# Substitutions in a nanobody against a Roseobacteraceae tail assembly chaperone

The target is a tail assembly chaperone from Roseobacteraceae, or possibly one domain of it: MDLNQLDMAEYAAAGAVLEVRHPATDEILMGDDKKPMTITLLGADSPAFKRAVQDIQAANQKRKNVSPAEQERNTVNALARATVGWSDNWTWDGQPFPYSPENCRRLYSERPWTRTQVDEFIADRANFFVKA

The starting nanobody, numbered sequentially along its chain, is: EVQLVESGGGLVQAGGSLRLFCAASGFDLSYYRMAWLRQAPGKRREWVALIIPSGRAFYADSVKDRFTISRDNAKNTVSLQMNSLKPEDTAIYFCARELFLTADLWGQGTQVTVSS

This is the structural model for those sequences.
Amino acid sequence: MDLNQLDMAEYAAAGAVLEVRHPATDEILMGDDKKPMTITLLGADSPAFKRAVQDIQAANQKRKNVSPAEQERNTVNALARATVGWSDNWTWDGQPFPYSPENCRRLYSERPWTRTQVDEFIADRANFFVKA
Amino acid sequence: EVQLVESGGGLVQAGGSLRLFCAASGFDLSYYRMAWLRQAPGKRREWVALIIPSGRAFYADSVKDRFTISRDNAKNTVSLQMNSLKPEDTAIYFCARELFLTADLWGQGTQVTVSS
Repeated sequence: MDLNQLDMAEYAAAGAVLEVRHPATDEILMGDDKKPMTITLLGADSPAFKRAVQDIQAANQKRKNVSPAEQERNTVNALARATVGWSDNWTWDGQPFPYSPENCRRLYSERPWTRTQVDEFIADRANFFVKA
Repeated sequence: EVQLVESGGGLVQAGGSLRLFCAASGFDLSYYRMAWLRQAPGKRREWVALIIPSGRAFYADSVKDRFTISRDNAKNTVSLQMNSLKPEDTAIYFCARELFLTADLWGQGTQVTVSS
């Protein structure tokens, strides 16, 4: 794999970085390495973002009536599709909790306060328009 | 059926106020990002306001401090209070369910006309 392709095409165009905060104190969460715990989200201009939007729109157009549980799952899936990674310092039950698409859906489902912060971050268009 | 229906549009004099309503059926709008957009004649549709599941609201700079988006979960409605209206606010206003900064469900729109 050419590191230059990885660095330039997707991460340089994609990344907006959220520093996750404690839900009760609003202080930035720190890992054991004393560095912020972060989530990286797709940038609005990236090819990966555009593909994710197209896929979700296609899936959504087939739905008619949805249950509350289905609505929650759709929200989790949409935010997970906007997520491309997180910092290496995440732990769950004392074990490393590395980024993966599955772990991302698990995090947003089982810790709703994390997806609330992600949703707010994405909703604030300034995080995506002014980063250049 | 899953749908959004806007209401409350009309003719109002500059400086006046108007409140738009959007009723959702077939889904619980509190789980979604819900937005108001508008389209003036000859212009592209532009984003106006957004309310997200947490209840926090976001606004385009052109309407900030004049418009307020709010949600009534019991009635499954979203509303847009528009104050200090200007002729340039004249447009068809659409309620939308939004995903990744783009709409996946739209209403038919309601006309707002602001006269001098």

Nothing here is measured in a laboratory: every structure and every verdict on a change is a computed prediction.

1. Should Leu99Phe, in the binder's CDR3, be avoided? No, it boosts predicted binding. The leucine rests against the target's Ile56 and Ala78, which lie on separate helices. Phenylalanine keeps both contacts and also reaches Asn74 and Thr75. A broad, flat ring can cover more surface than a branched aliphatic side chain, so the likely explanation is that it fills the space between these helices more completely while staying nonpolar. This mutant becomes the working design.

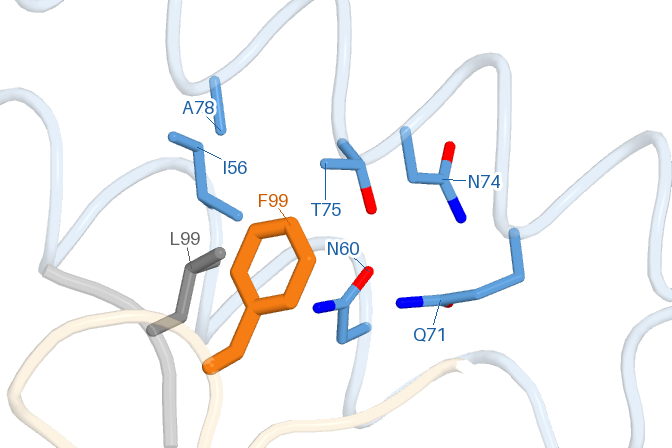
Leu99Phe near the target's Ile56, Asn74, Thr75 and Ala78, with the old side chain in gray, the new one in orange and target residues in blue. Dashes in these pictures mark polar contacts in a single prediction; some don't hold up in repeat predictions, and the text doesn't count them.

2. Is the mutant carrying Tyr31Trp in CDR1 and Ser54Arg in CDR2 going to bind the target worse? Yes, far worse, according to the prediction. In the working design, Tyr31 lies against the target's Pro68 and Gln71, and Ser54 forms a hydrogen bond with the target's Glu120. The mutant cannot be placed on the target with confidence, so there are no new contacts to compare. Both replacements are larger than the originals, and crowding could outweigh any attraction between the arginine and Glu120. Because they arrive together, we cannot say which does the damage. Neither is kept.

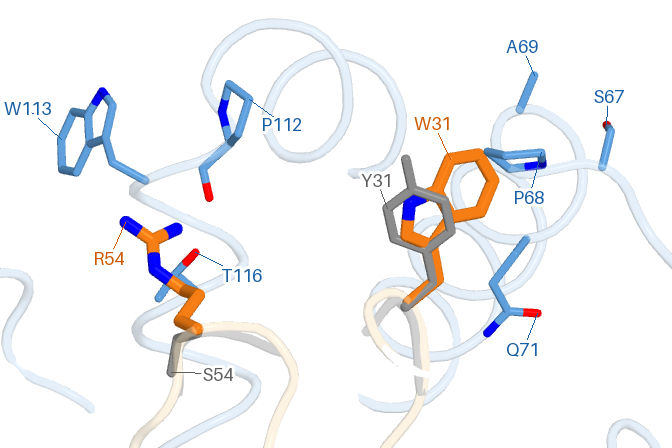
Tyr31Trp and Ser54Arg, with the mutant laid onto the working design's pose, near target residues including Pro68, Gln71, Trp113 and Thr116.

3. Will Phe100Leu, in CDR3, let the binder engage the target more strongly? No, it is expected to engage much less strongly. Phe100 sits among the target's Phe49, Val53, Ala78 and Leu79, a hydrophobic pocket formed by helices. With leucine there, no reliable binding pose emerges. Leucine is hydrophobic too, but it is shorter and lacks the flat aromatic face. The inference is that being nonpolar is not enough for this pocket, which seems to need the reach and shape of a ring. The working design keeps its phenylalanine.

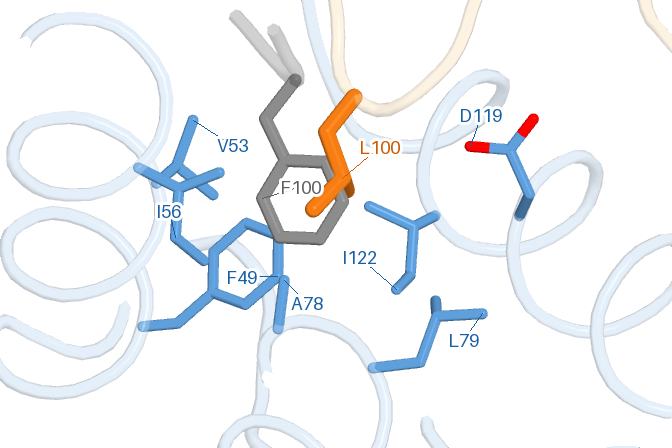
Phe100Leu among the target's Phe49, Val53, Ala78 and Leu79.

4. Which direction does the predicted affinity move with Leu101Trp, at the next position in CDR3? Downward, and steeply. Leu101 touches the target's Phe49 and Ala126, whereas the tryptophan mutant has no trustworthy position on the target. One possibility is that the rigid double ring has too little room here and disturbs the loop that also carries Phe99 and Phe100. A hydrophobic neighborhood does not necessarily have space for a larger hydrophobic residue. The leucine stays.

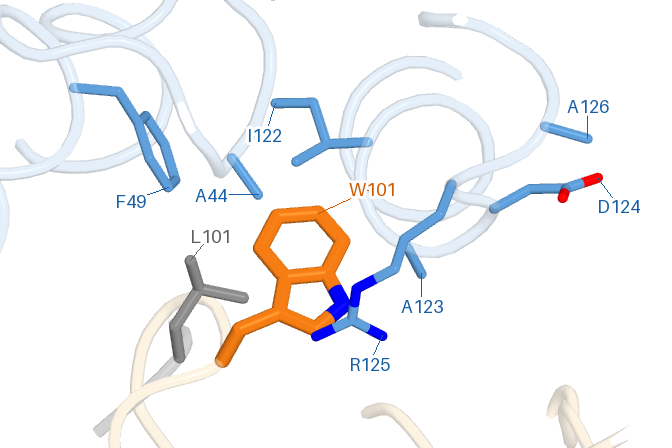
Leu101Trp near the target's Ala44, Phe49, Ile122, Arg125 and Ala126.

5. Does Ile52Leu, in CDR2, compromise recognition of the target? No, modelled recognition improves. In the working design, the isoleucine touches only the target's Glu120. Leucine keeps that contact and extends to Asp119 and Ala123 on the same helix. The two side chains have the same atoms, but leucine branches one carbon farther from the backbone. That shape probably lies better along the helix, where even acidic residues offer nonpolar carbon atoms to lean on. Leu52 joins Phe99 in the working design.

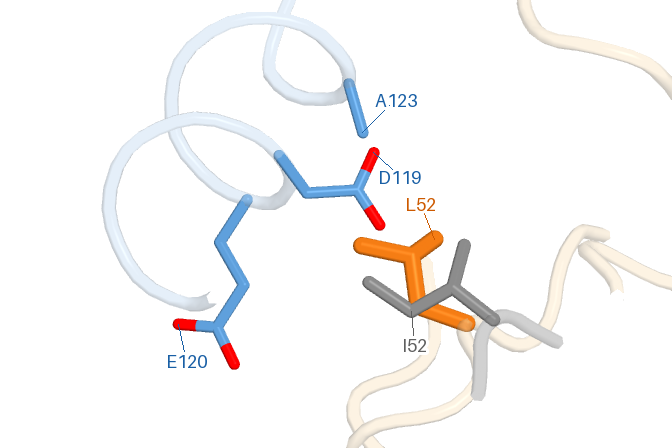
Ile52Leu beside the target's Asp119, Glu120 and Ala123.

6. Would Ser54Asn, in CDR2, make the binder better? Probably not; in the prediction it looks worse. Asparagine forms a hydrogen bond with the target's Glu120, just as serine does, so the local contacts do not explain the decline. The differences appear elsewhere: the binder's framework Trp47 picks up a contact with the target's Asn127, while the binder's Arg33 loses its hydrogen bond to the backbone of Asp119. Perhaps making room for the longer side chain shifts the binder a little. The working design retains Ser54.

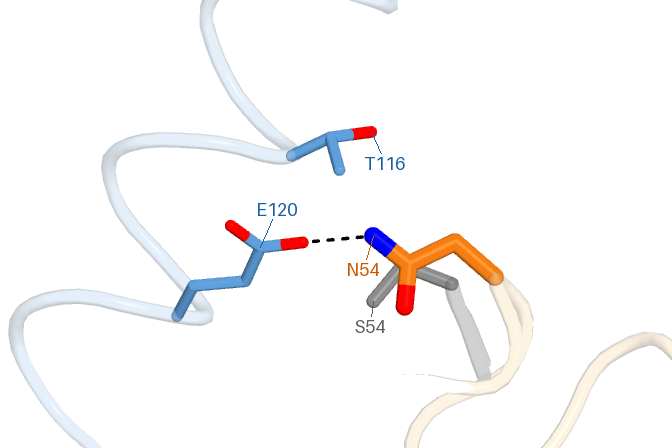
Ser54Asn near the target's Thr116 and Glu120.

7. Should Asp104Trp, in CDR3, be avoided? Yes, predicted binding drops sharply. Asp104 touches the target's Asn60 in the starting design, but it has no consistent partner in the working design, so the position might look free for the taking. Yet with tryptophan there, the complex can no longer be modelled with confidence. No lost contact accounts for this. The aspartate may help CDR3 hold its shape, or the bulky ring may simply get in the way. The substitution is discarded.

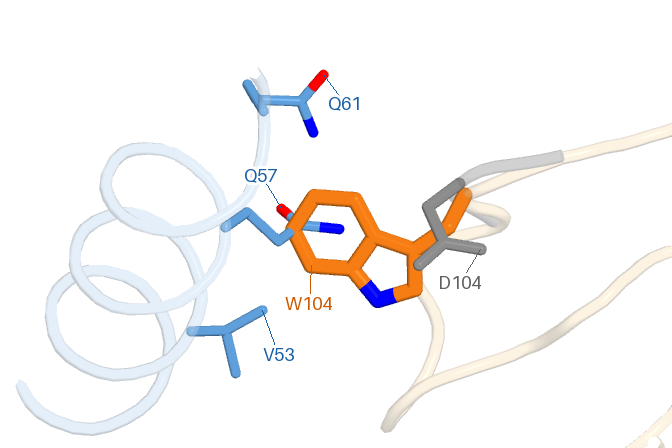
Asp104Trp, with the mutant laid onto the working design's pose, near the target's Val53, Gln57 and Gln61.

8. Is the Arg56Lys mutant, changed in CDR2, going to bind the target worse? No, it is predicted to bind better. The binder's Arg56 both leans on the target's Glu120 and forms a salt bridge with it. Lysine keeps the close contact and the positive charge but gives up the bridge. Meanwhile, over in CDR1, Tyr31 gains a backbone hydrogen bond to the target's Gln71. The contacts at position 56 alone do not explain the improvement, though the slimmer lysine may let the whole binder settle more comfortably. Evidently a salt bridge can be expendable, and Lys56 enters the working design.

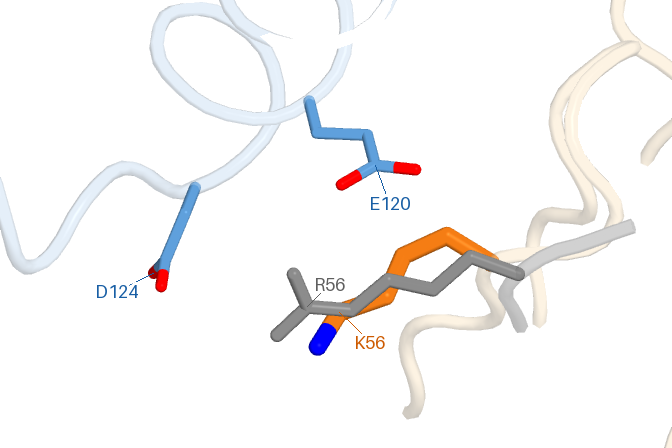
Arg56Lys beside the target's Glu120 and Asp124.

9. Will Phe58Trp, in CDR2, let the binder engage the target more strongly? No, less strongly, by the computed result. Phe58 lies over the target's Ala123 and Asp124, where a helix gives way to a loop. Tryptophan touches both and adds Glu120, so the list of contacts would suggest the opposite answer. Touching more of the target is not the same as fitting it better, and the larger ring may sit awkwardly on a patch that suits phenylalanine. Phe58 remains in place.

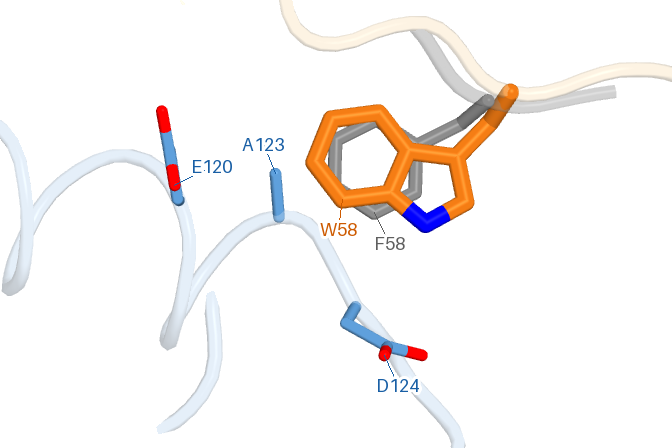
Phe58Trp beside the target's Glu120, Ala123 and Asp124.

10. Which direction does the expected affinity move with Arg33Ile in CDR1 together with Thr102Ser in CDR3? A long way downward. In the working design, Arg33 forms a salt bridge with the target's Asp119, and Thr102 rests against the target's Gln57. The mutant adopts a different pose, in which Ile33 meets Glu120 and Phe129, and Ser102 only grazes Gln57, Asn60 and Phe128. Isoleucine cannot pair with an acid, and serine lacks the methyl group that threonine can press against a neighbor. Either loss could help dislodge the binder, and this mutant cannot separate them. Both original residues stay.

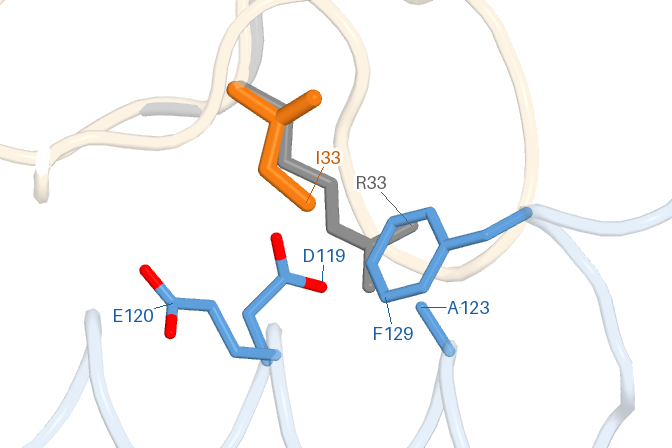
Arg33Ile, with the working design laid onto the mutant's pose, near the target's Asp119, Glu120, Ala123 and Phe129.

11. Does combining Tyr32Phe in CDR1 with Phe100Tyr in CDR3 compromise recognition of the target? No, recognition is predicted to improve. At position 32, the ring keeps its contact with the target's Gln71 and, now without a hydroxyl, also meets Val66. At position 100, the ring remains among Phe49, Val53, Ala78 and Leu79, lets go of Thr75, and gains a hydrogen bond to Asp119. Tyrosine thus seems to supply the ring that leucine lacked while reaching a polar partner at the pocket's edge. Elsewhere, the binder's Phe58 gains contact with Glu120, Thr102 forms a hydrogen bond with Gln57, and Leu105 meets Lys64, although Tyr31 loses its backbone bond to Gln71. Neither substitution can claim the credit alone, and both go into the working design.

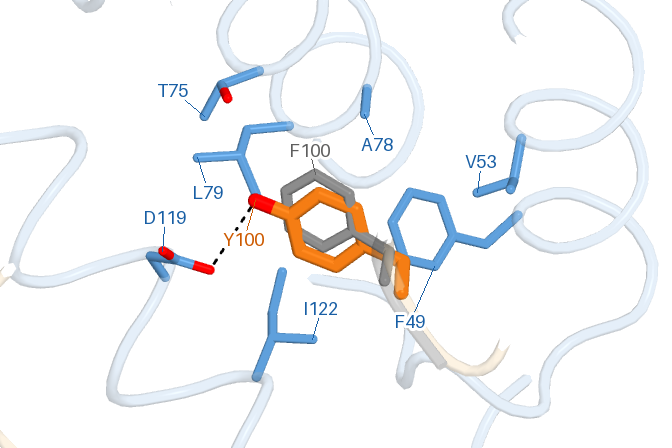
Phe100Tyr among the target's Phe49, Val53, Ala78, Leu79 and Asp119.

12. Would Phe58Asp, in CDR2, make the binder better? Probably not; the modelled binding looks much worse. Phe58 now covers the target's Glu120, Ala123 and Asp124, while aspartate holds no lasting contact at all. The substitution removes a ring and puts a negative charge near acidic residues, and both effects are plausibly harmful. The binder's Lys56 does find a salt bridge with Asp124, but Leu52 loses Ala123, Leu101 loses Ala44, and the framework's Val2 loses Asn65. The loosening therefore reaches well beyond the altered site. The working design is unchanged.

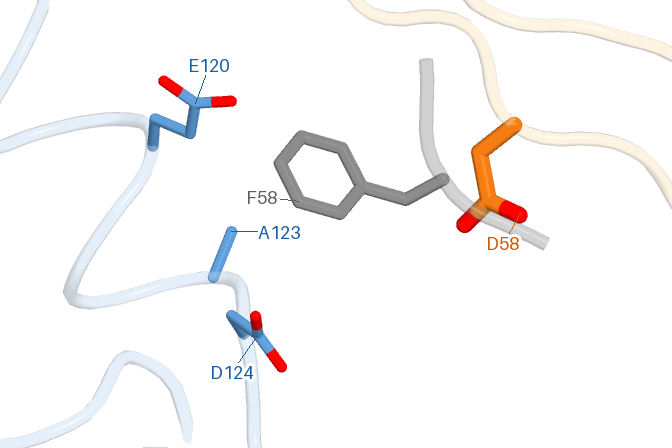
Phe58Asp beside the target's Glu120, Ala123 and Asp124.

13. Should Phe32Thr, in CDR1, be avoided? Yes, binding is computed to drop. Phenylalanine spans the target's Val66, in a loop, and Gln71, on the helix that follows. Threonine retains only Gln71. It is probably too short to reach the valine, and it offers much less nonpolar surface. The earlier tyrosine also touched only Gln71, which suggests that meeting Val66 depends on a nonpolar tip as well as on length. Phe32 is kept.

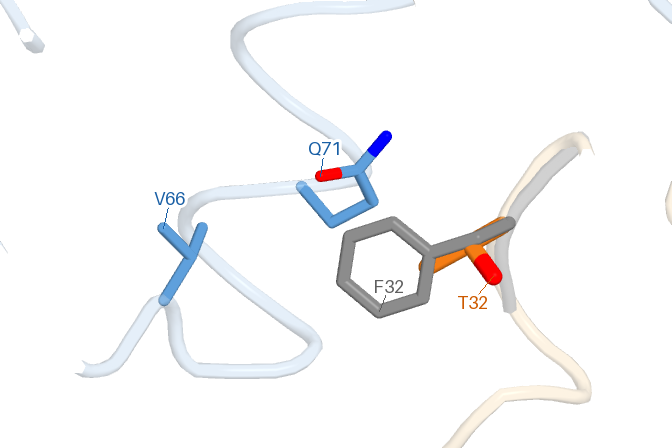
Phe32Thr near the target's Val66 and Gln71.

14. Is the mutant with Phe58Ala in CDR2 and Thr102Gln in CDR3 going to bind the target worse? Yes, the prediction is much worse. Alanine keeps no stable hold on the target's Glu120, Ala123 or Asp124, all of which the phenylalanine covers. Thr102 both touches and hydrogen-bonds to the target's Gln57; glutamine still touches it, bonds to it through the backbone, and adds a contact with Val53. Since aspartate at position 58 also loses its contacts and fares badly, the missing ring is the natural suspect. Still, neither substitution is tested alone here, so the glutamine's effect remains open. Neither is carried forward.

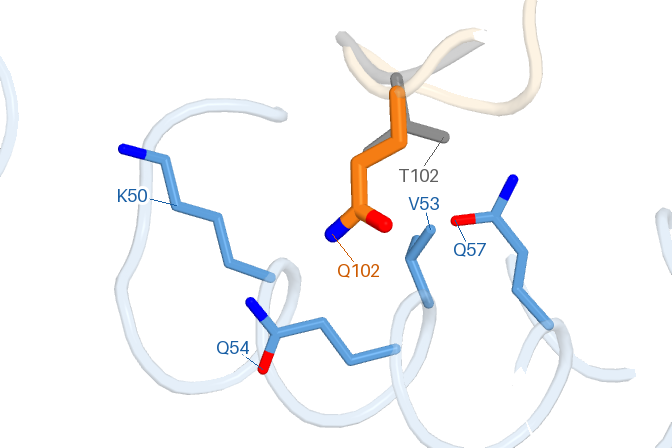
Thr102Gln near the target's Lys50, Val53, Gln54 and Gln57.

15. Will Phe32Glu, in CDR1, let the binder engage the target more strongly? No, predicted engagement is far weaker. Like threonine, glutamate keeps the target's Gln71 and loses Val66, but here the losses spread. The binder's Val2 parts from Asn65, Arg97 loses its hydrogen bond to the backbone of Lys64, and Thr102 no longer sits snugly against Gln57. A charged group is costly to shield from water, and placing one beside a valine may unsettle the binder's hold on this whole target loop. That would explain why glutamate fares worse than threonine. The working design keeps Phe32.

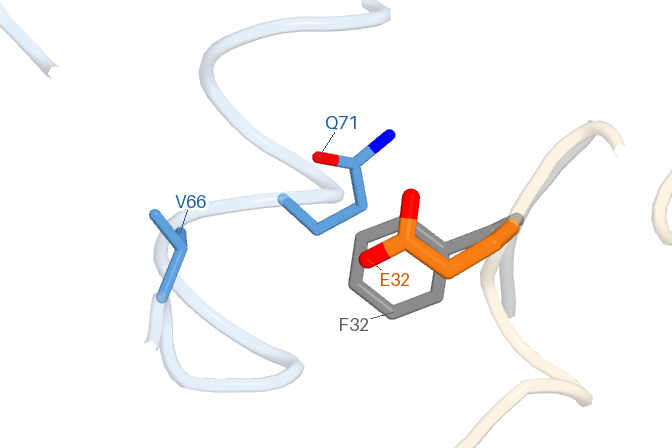
Phe32Glu near the target's Val66 and Gln71.

The best design overall carries Tyr32Phe, Ile52Leu, Arg56Lys, Leu99Phe and Phe100Tyr. Its interface is modelled with confidence, and it is predicted to bind far better than the starting nanobody.

Its sequence is: EVQLVESGGGLVQAGGSLRLFCAASGFDLSYFRMAWLRQAPGKRREWVALILPSGKAFYADSVKDRFTISRDNAKNTVSLQMNSLKPEDTAIYFCAREFYLTADLWGQGTQVTVSS

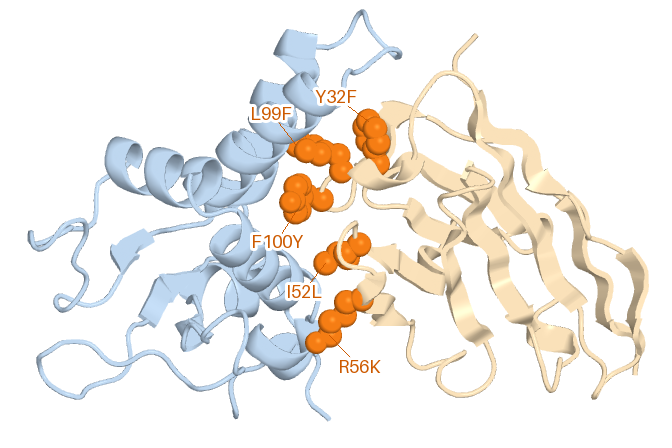
The whole final complex, with the target in pale blue, the binder in pale orange and the side chains that differ from the start as orange spheres.

So what does this target want from a binder? In CDR3, the predictions favor neighboring aromatic rings. The binder's Phe99 lies between the target's helices, against Val53, Ile56, Gln57, Asn74 and Ala78. Tyr100 occupies the pocket of Phe49, Val53, Ala78 and Leu79 and hydrogen-bonds to Asp119. Beside them, the favored design keeps a moderately sized leucine at 101 and a threonine at 102 that bonds to the target's Gln57.

Along the target's acidic stretch from Asp119 to Asp124, the predictions favor a mixture of close nonpolar fit and polar partners. The binder's Leu52 and Phe58 cover Ala123 and its neighbors, the small Ser54 bonds to Glu120, and lysine is preferred to arginine at 56. Arg33 pairs with Asp119 and looks worth keeping, though it is never changed alone. On the other side of the interface, a nonpolar ring at binder position 32 spans the target's Val66 and Gln71.

The predictions argue against replacing the rings at 32, 58 or 100 with smaller side chains, and especially against acids at 32 or 58. They also disfavor asparagine at 54 and tryptophan at 58, 101 or 104. Apart from the ring gained at 99, the favored changes are modest adjustments of shape and polarity that preserve the character of the original side chain.